# Interface changes in a nanobody directed at TrmB

A helical surface that mixes oily and charged side chains poses a chemical problem: a binder must cover the former without stripping water from the latter and leaving them unpaired. The target here is the sugar-specific transcriptional regulator TrmB from unclassified Halobacteriales, possibly one domain of it, and the binder is a 120-residue nanobody. All structures and outcomes are computed, and none comes from measurement.

Target sequence: MSLGNADLRSDRTRSPAAFLLDEPDACHAYAWLFRHGPATVATYVEAVGQNERQARFAVDRLHAHGLVHETGEGYETEPIHDVVEGVHVTPGVAAVMAVQLENYAVRKLVRRHGALALAQAVKCWPQIQAGTLRSRDVGAVLGIGQHDGVTATNALRAVEEYLAIDPAIEDLPRPEKPAARERGH

Starting nanobody: DVQLVESGGGLVQPGGSLRLSCAASGDIVINSTMGWYRQAPGKQRELVATIDPDGKINYADSVKGRFTISRDNAKNTVYLQMNSLRPEDTAVYYCNAVRRRLFGRPDDYWGQGTLVTVSS

This is the structural model for those sequences.
């Protein structure tokens, strides 16, 4: 059995959420289609300047996992219904996972703490926007250290337009604010 | 503000060597496809070498085996080691960065160039 066959079988048996957490290119296509779809692969490629073969591969895998469906106007996203270890993978989470494609510090964060650590940062976004959680405190909330907390916060800001349209973010559990427990100074 | 600053150009005899450097601001080098281009008087700018974020390297046929592109991500710097230089390598050498924008078309940045003259 070549790597190709093993990869195809593994790809088909992963849940949609687990697949996305492992695949930044698929996350990128999913988030883009969530915001801009329905759209063809050609429209996606033109908009982001991506290699057509890579883009088609990403969209084909989304389709294989039931994350998109084809319409007469191109691909449209399907909702993500499953969780991974209690973590909801939302369209906003996919957008944040895609930041790994352009940002070395975010890739290093994922290497140190895993994909779920970056995914969980999305639950901090409403409090960051409200000014009730500071970026310096995100790392403490997530248990990833202050520098990686700032990195995660910057990743959230890089995709704020995608977070803003994701209705599922408001349903995520809110983290307890560290400053409320560490009052002082 | 993204800035690319080339250095290391100069006058060299045929068969000699030069090392060009391109210092970049921010995290451009690690997140971009970096390239060297050259333009001789009266000619079009042409590709010399590229190195992408994953480390894949491409060379123009005219320089393959003589030039080596490399980068130091910690110093945010790209290099072009030029060996066995010939008079036809005389040109202004430009550093280029193509930074991927996450959900948009890439940004394209150029340095001001550094002159390399190869003559007896």
């Amino acid at each position: 059995m070549s790597l190709g066959n093993a990869d195809l079988r593994s790809d088909r048996t992963r849940s949609p959420a687990a697949f996305l957490l492992d695949e930044p290119d698929a996350c990128h296509a999913y988030a883009w289609l969530f915001r801009h779809g329905p759209a063809t692969v050609a429209t996606y490629v033109e908009a982001v300047g991506q290699n057509e073969r890579q883009a088609r591969f990403a969209v084909d895998r989304l389709h294989a996992h039931g994350l998109v469906h084809e319409t007469g106007e191109g691909y449209e996203t399907e909702p993500i219904h499953d969780v991974v270890e209690g973590v909801h993978v939302t369209p906003g989470v996919a957008a944040v996972m895609a930041v790994q494609l352009e940002n070395y510090a975010v890739r290093k964060l994922v290497r140190r703490h895993g994909a779920l650590a970056l995914a969980q940062a999305v639950k901090c976004w409403p409090q960051i926007q409200a000014g009730t959680l500071r970026s310096r405190d995100v790392g403490a909330v997530l248990g990833i250290g202050q520098h990686d907390g700032v990195t995660a916060t910057n990743a959230l800001r890089a995709v704020e337009e995608y977070l803003a349209i994701d209705p599922a973010i408001e349903d995520l559990p809110r983290p307890e604010k560290p400053a409320a427990r560490e009052r002082g100074h | 503000d993204v800035q690319l600053v080339e250095s290391g150009g100069g006058l060299v005899q045929p068969g000699g060597s030069l090392r060009l450097s391109c210092a970049a601001s921010g995290d451009i080098v690690i997140n971009s496809t970096m390239g060297w281009y050259r333009q001789a008087p009266g000619k079009q700018r042409e590709l010399v070498a590229t190195i992408d974020p994953d480390g894949k390297i491409n060379y123009a046929d005219s320089v393959k085996g003589r030039f080596t592109i490399s980068r130091d991500n910690a110093k945010n710097t790209v290099y072009l080691q030029m060996n066995s230089l010939r008079p036809e390598d005389t040109a202004v050498y430009y550093c280029n960065a193509v930074r991927r924008r996450l959900f948009g078309r890439p940004d394209d940045y150029w340095g001001q160039g550094t002159l390399v003259t190869v003559s007896s």

Residues are numbered sequentially along each chain, not by an antibody scheme. Every change is made in the binder, and each mutant is built on and compared with the running best.

## CDR3 and the neighboring loops

The first mutant is Gly104Glu, in CDR3. The starting design cannot be placed reliably on the target, so the glycine has no assignable contacts. The change is computed to be favorable and is kept. Glu104 only grazes target Ala47 and Val48, which explains little, although replacing glycine may restrict the loop's flexibility.

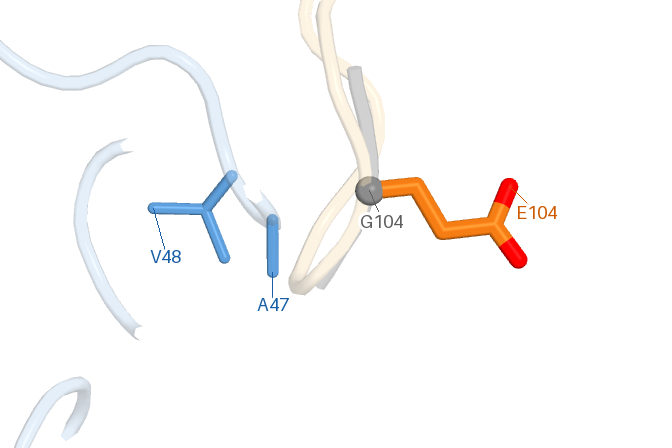
Gly104Glu beside target Ala47 and Val48, with the old side chain gray, the new one orange and target residues blue. Here and below, any dashes link polar atoms that lie close in one sampled model; the text goes by what most predictions agree on, which may be fewer bonds.

Thr33Pro/Pro53Asp/Arg105Pro alters all three loops. Thr33 has no consistent partner, Pro53 brushes target Tyr104, and Arg105 forms a salt bridge and hydrogen bond with target Glu46 while resting against Val48 and Gly49. The mutant scores above the running best and replaces it. Pro33 stays unengaged, Asp53 pairs with target Arg107, and Pro105 covers target Ala47, Val48 and Gly49. The backbone of binder Leu102 gains hydrogen bonds to target His28 and Glu102, while binder Arg100 and Phe103 give up some contacts. The new ion pair and a stiffer CDR3 may both help, but their effects are not separated.

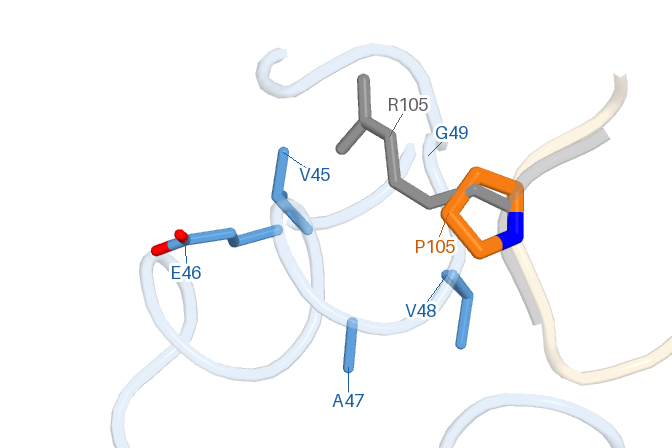
Arg105Pro beside target residues Val45 to Gly49.

Asp53Trp/Asp54Tyr/Pro105Ile replaces two CDR2 carboxylates, both paired with target Arg107, and the proline lying against target Ala47 to Gly49. The mutant is a far poorer predicted binder and is dropped. No reliable binding geometry remains. Exchanging both acids for bulky neutral rings is a plausible cause, though the proline may also be missed.

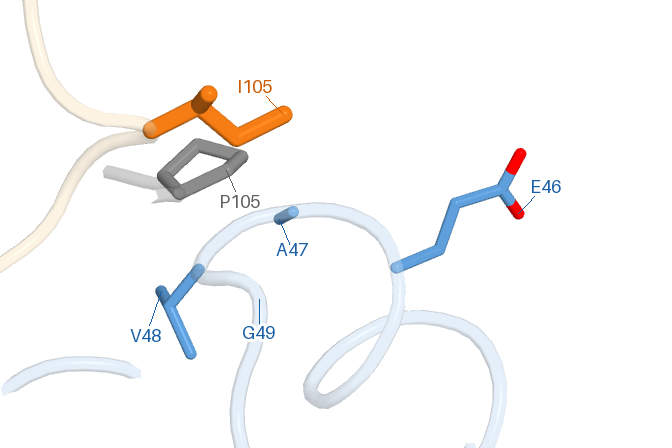
Pro105Ile beside target residues Glu46 to Gly49.

## The target's arginines and nonpolar pocket

Asp54Glu lengthens a CDR2 acid that pairs with target Arg107. The modelled interface improves, and the change is carried forward. Glu54 bridges to both Arg107 and Arg111 of the target and lies against its Tyr104. The extra methylene probably brings the second arginine within reach.

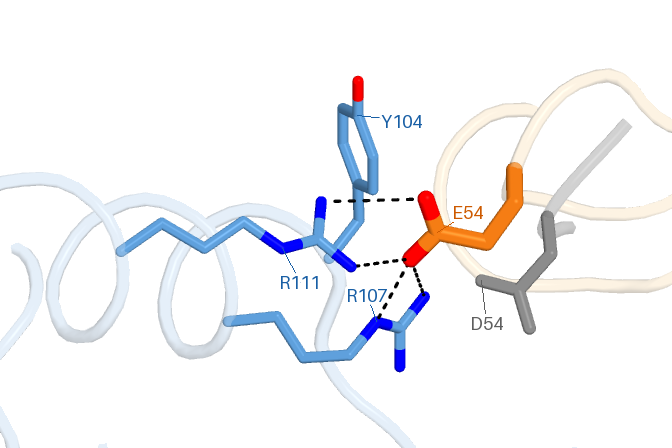
Asp54Glu with target Tyr104, Arg107 and Arg111.

Phe103Leu changes the CDR3 ring nestled among target His28, Ala31, Trp32 and Tyr162. It is predicted to be very harmful and is discarded. The binder no longer adopts a dependable position, suggesting that hydrophobicity alone is insufficient: leucine lacks the broad, flat face suited to this aromatic pocket.

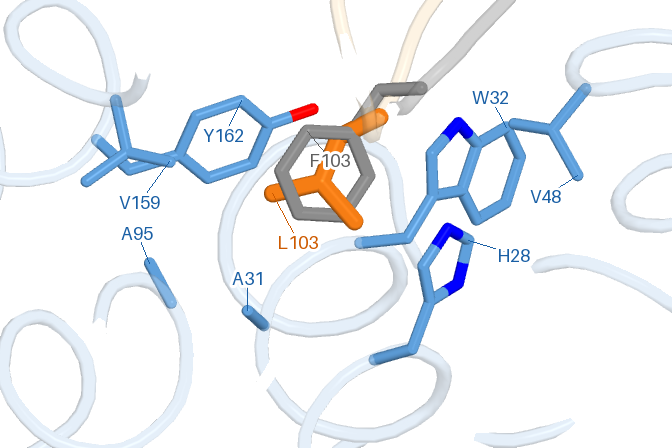
Phe103Leu among target residues including His28, Ala31, Trp32 and Tyr162.

Leu102Val/Pro105Val makes two CDR3 changes. Leu102 touches target His28, Ala98, Val99 and Glu102, with backbone hydrogen bonds to His28 and Glu102; Pro105 meets target Ala47 and Val48. The mutant scores below the running best and is not kept. Val102 retains only Ala98 and Val99, and Val105 only Val48. Binder Phe103 picks up target Ala95 and Val159, apparently too little to offset the lost packing and hydrogen bonds.

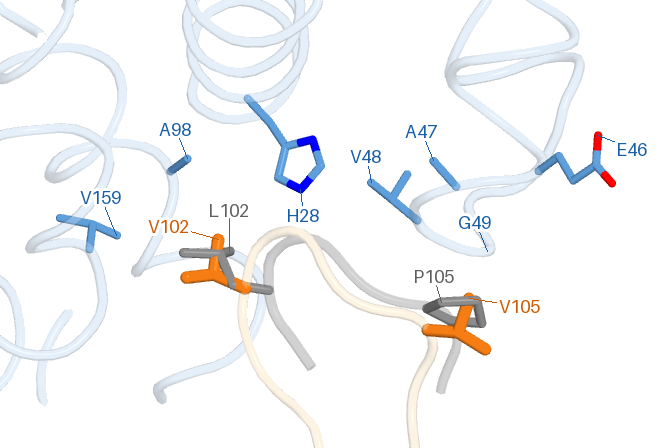
Leu102Val/Pro105Val near target residues including His28, Ala47, Val48 and Ala98.

Glu54Arg reverses the charge that links CDR2 to target Arg107 and Arg111, beside Tyr104. This is computed to be strongly unfavorable, so glutamate stays. Arg54 sits near target Arg107, presumably replacing attraction with repulsion.

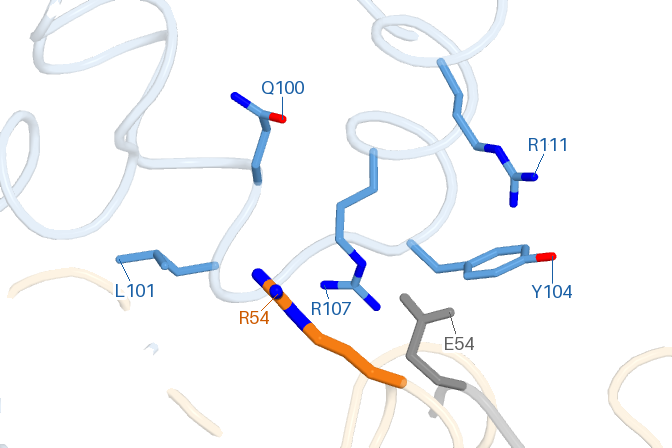
Glu54Arg near target residues including Tyr104, Arg107 and Arg111.

In Arg101Gln/Phe103Ser/Pro105Leu, the outgoing arginine skims target Glu102, the phenylalanine occupies the aromatic pocket, and the proline meets target Ala47 and Val48. The mutant scores far below the running best and is set aside. Its placement on the target becomes uncertain. Given the Phe103Leu result, losing the ring could suffice, but the other changes may contribute.

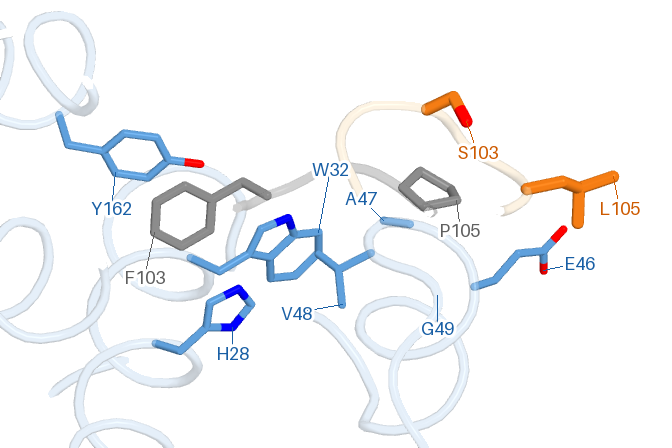
Phe103Ser and Pro105Leu laid onto the earlier design's pose, near target His28, Trp32, Glu46 to Gly49 and Tyr162.

## CDR1 and the interface margins

Val29Ile/Asp107Ile changes a CDR1 residue and a CDR3 residue, neither in regular contact with the target. The mutant is a better predicted binder and becomes the running best. Neither isoleucine engages the target, and binder Ile30 loses its packing against target Tyr104. The contacts do not explain the gain.

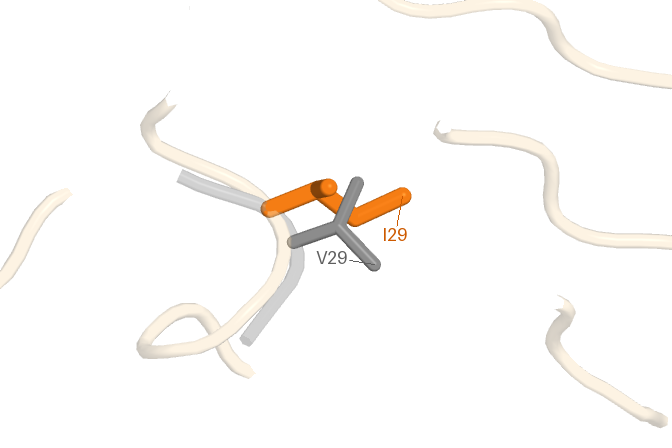
Val29Ile, with no target residue close enough to be drawn.

Asn31Leu replaces a CDR1 amide that hydrogen-bonds to the backbone of target Tyr104. The modelled interface deteriorates sharply, and asparagine is retained. Leu31 finds no lasting partner. Its side chain cannot hydrogen-bond, so a link that helps position CDR1 is probably lost.

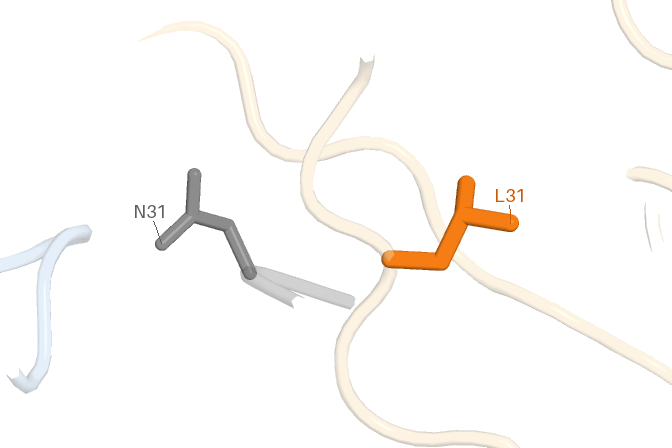
Asn31Leu, with the old binder laid onto the new pose and no target residue close enough to be drawn.

Asp53Asn/Glu104Leu removes two binder charges, one paired with target Arg107 and one at the fringe of target Ala47 and Val48. The combination is predicted to be very harmful and is rejected. Asn53 only brushes Arg107, and Leu104 is as peripheral as the glutamate was. Binder Asn31 also loses its hydrogen bond, and Glu54 its bridge to target Arg111. Neutralizing Asp53 may loosen this whole polar network, although that change is not tested alone.

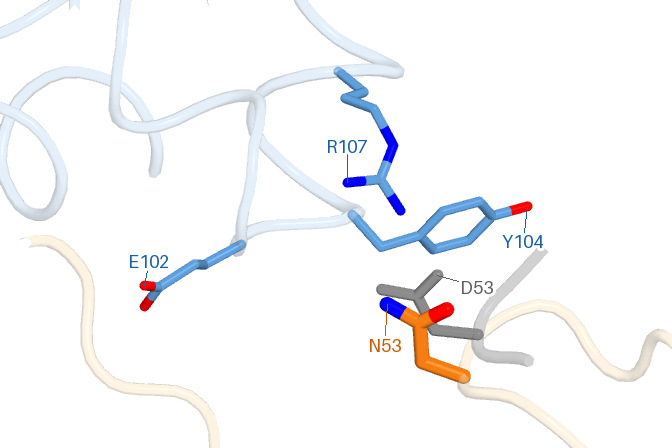
Asp53Asn with target Glu102, Tyr104 and Arg107.

## The pocket and the polar contacts around it

Phe103Tyr adds a hydroxyl to the ring enclosed by target His28, Ala31, Trp32 and Tyr162. The change is computed to be unfavorable and is not adopted. Tyr103 keeps the aromatic neighbors but loses Ala31, and the hydrogen bond from binder Asn31 disappears. The pocket seems to accept the ring while accommodating the hydroxyl poorly, consistent with a smaller penalty than for leucine.

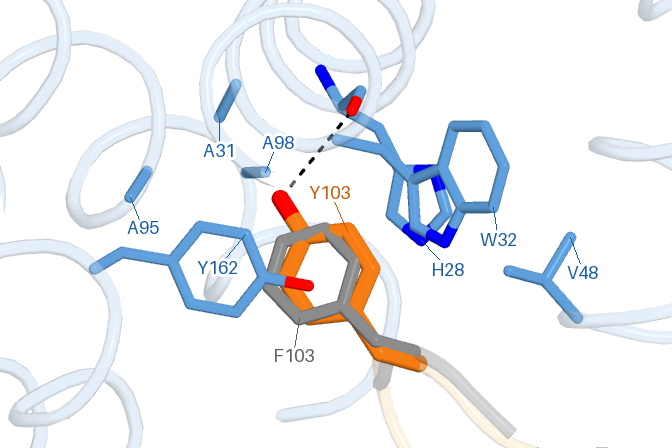
Phe103Tyr among target residues including His28, Ala31, Trp32 and Tyr162.

Glu54Tyr replaces the acid that bridges target Arg107 and Arg111 and lies along Tyr104. The mutant is a much poorer predicted binder and is abandoned. Tyr54 holds no persistent contact, and binder Asn31 loses its hydrogen bond. A neutral ring apparently cannot substitute for a carboxylate here.

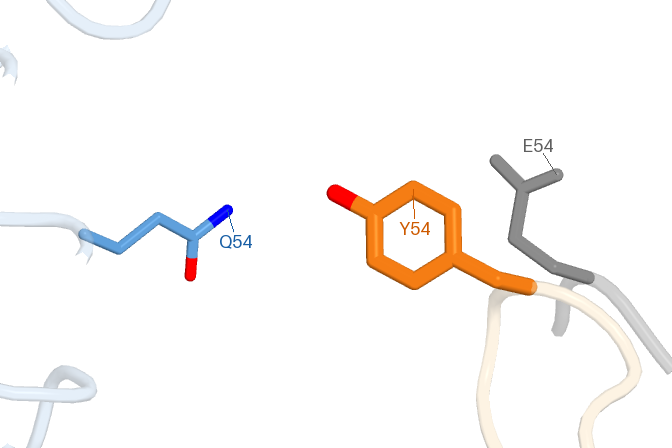
Glu54Tyr near target Gln54, with the old binder laid onto the new pose.

Asn31Lys/Asp53Asn/Glu104Gln alters the hydrogen-bond partner of target Tyr104, a salt-bridge partner of target Arg107, and the residue bordering target Ala47 and Val48. It scores far below the running best, which stands. Lys31 merely grazes Tyr104, Asn53 disengages, and Gln104 remains marginal. Binder Glu54 loses both salt bridges and its packing. Adding positive charge while removing negative charge probably suits the target's arginines poorly.

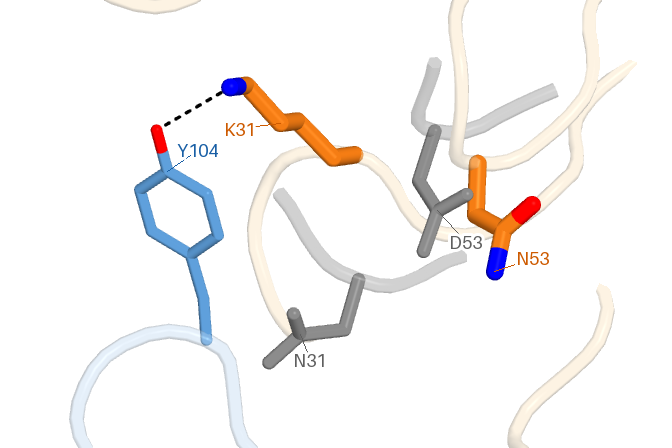
Asn31Lys and Asp53Asn near target Tyr104, with the old binder laid onto the new pose.

Glu54Asp/Pro105Ala shortens the acid that spans target Arg107 and Arg111 and replaces the proline against target Ala47 to Gly49. The modelled interface deteriorates greatly, and neither change is kept. Asp54 scarcely reaches Arg107. Ala105 forms a backbone-to-backbone hydrogen bond with target Ala47, and binder Phe103 gains target Ala95. The shorter reach fits the earlier Asp54Glu result, but added loop flexibility may share the blame.

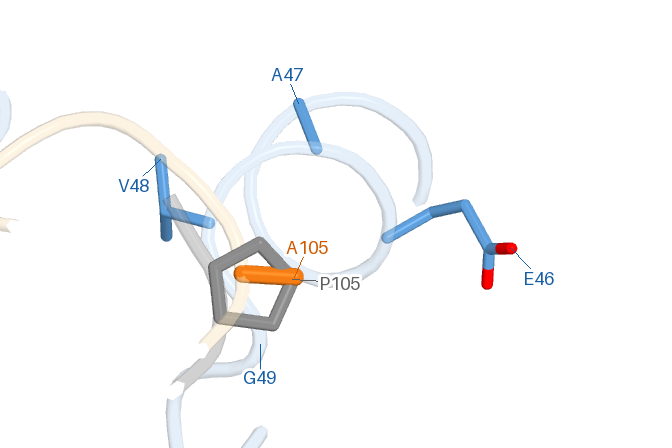
Pro105Ala beside target residues Glu46 to Gly49.

Ile30Thr changes a CDR1 residue in only glancing contact with target Tyr104. It is predicted to be harmless, scoring about level with the running best, which keeps isoleucine. Thr30 makes the same light contact, suggesting that little depends on this side chain.

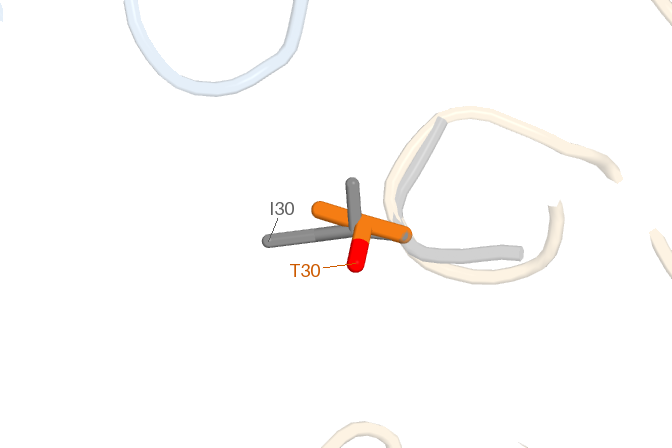
Ile30Thr, with no target residue close enough to be drawn.

Leu102Thr puts a smaller, polar residue where leucine touches target His28, Ala98, Val99 and Glu102. The mutant is a poorer predicted binder and is not retained. Thr102 keeps the backbone bond to His28 and contact with Ala98 and Val99, reaches target Val159, and hydrogen-bonds to target Glu102, but no longer packs against His28. Binder Asp53 and Phe103 gain contacts, whereas Asn31 loses its hydrogen bond and Pro105 loses target Gly49. As with valine, a short, branched side chain seems to fill this space less well.

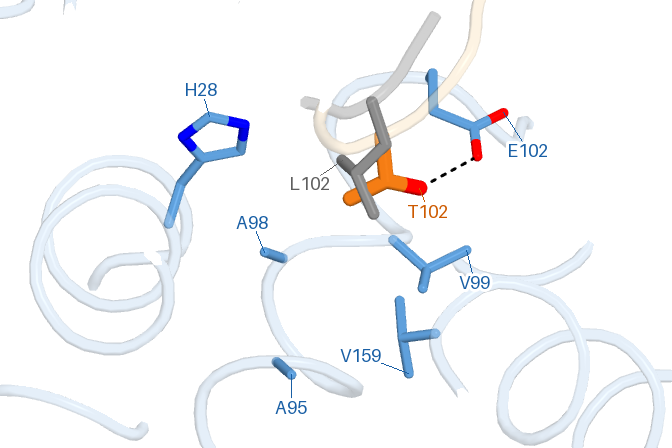
Leu102Thr among target His28, Ala95, Ala98, Val99, Glu102 and Val159.

Asn31Asp/Leu102Phe/Glu104Val changes the amide bonded to target Tyr104, the leucine between target His28 and Val99, and the glutamate bordering target Ala47 and Val48. It is computed to be strongly unfavorable and is dropped. No trustworthy complex emerges. Phenylalanine may crowd the site, and aspartate cannot donate a side-chain hydrogen bond, but the cause is unresolved.

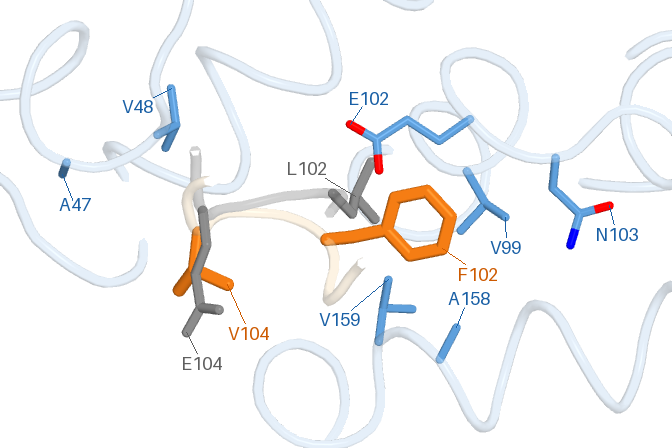
Leu102Phe and Glu104Val near target residues including Ala47, Val48, Val99 and Glu102.

## The resulting complex

The best design overall carries Val29Ile/Thr33Pro/Pro53Asp/Asp54Glu/Gly104Glu/Arg105Pro/Asp107Ile. It is a far better predicted binder than the start, although confidence in its interface is only moderate.

Final nanobody: DVQLVESGGGLVQPGGSLRLSCAASGDIIINSPMGWYRQAPGKQRELVATIDDEGKINYADSVKGRFTISRDNAKNTVYLQMNSLRPEDTAVYYCNAVRRRLFEPPIDYWGQGTLVTVSS

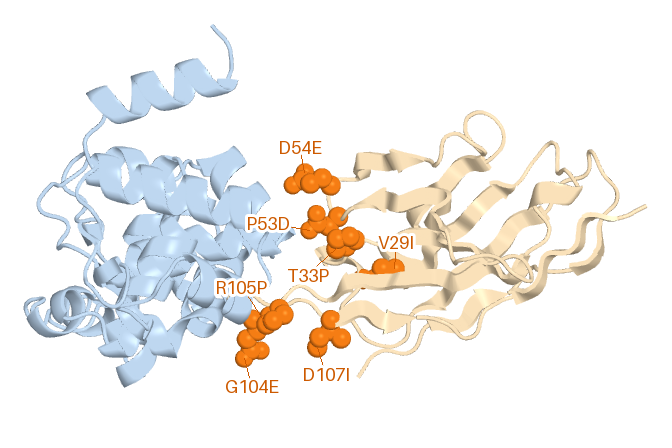
The whole final complex, with the target pale blue, the binder pale orange and side chains that differ from the start as orange spheres.

## What the target asks of a binder

The predictions favor a nonpolar CDR3 anchor: Phe103 among target His28, Ala31, Trp32 and Tyr162, with Leu102 against target His28, Ala98 and Val99. Pro105 covers target Ala47 to Gly49, though it is never changed alone.

They also favor an acidic CDR2, with Asp53 facing target Arg107 and the longer Glu54 reaching both Arg107 and Arg111. In CDR1, Asn31 supplies a hydrogen bond to the backbone of target Tyr104, while position 30 tolerates threonine.

The predictions argue against removing or hydroxylating the ring at binder position 103, shortening Leu102, placing a positive or neutral aromatic residue at 54, or replacing Asn31 with a nonpolar side chain.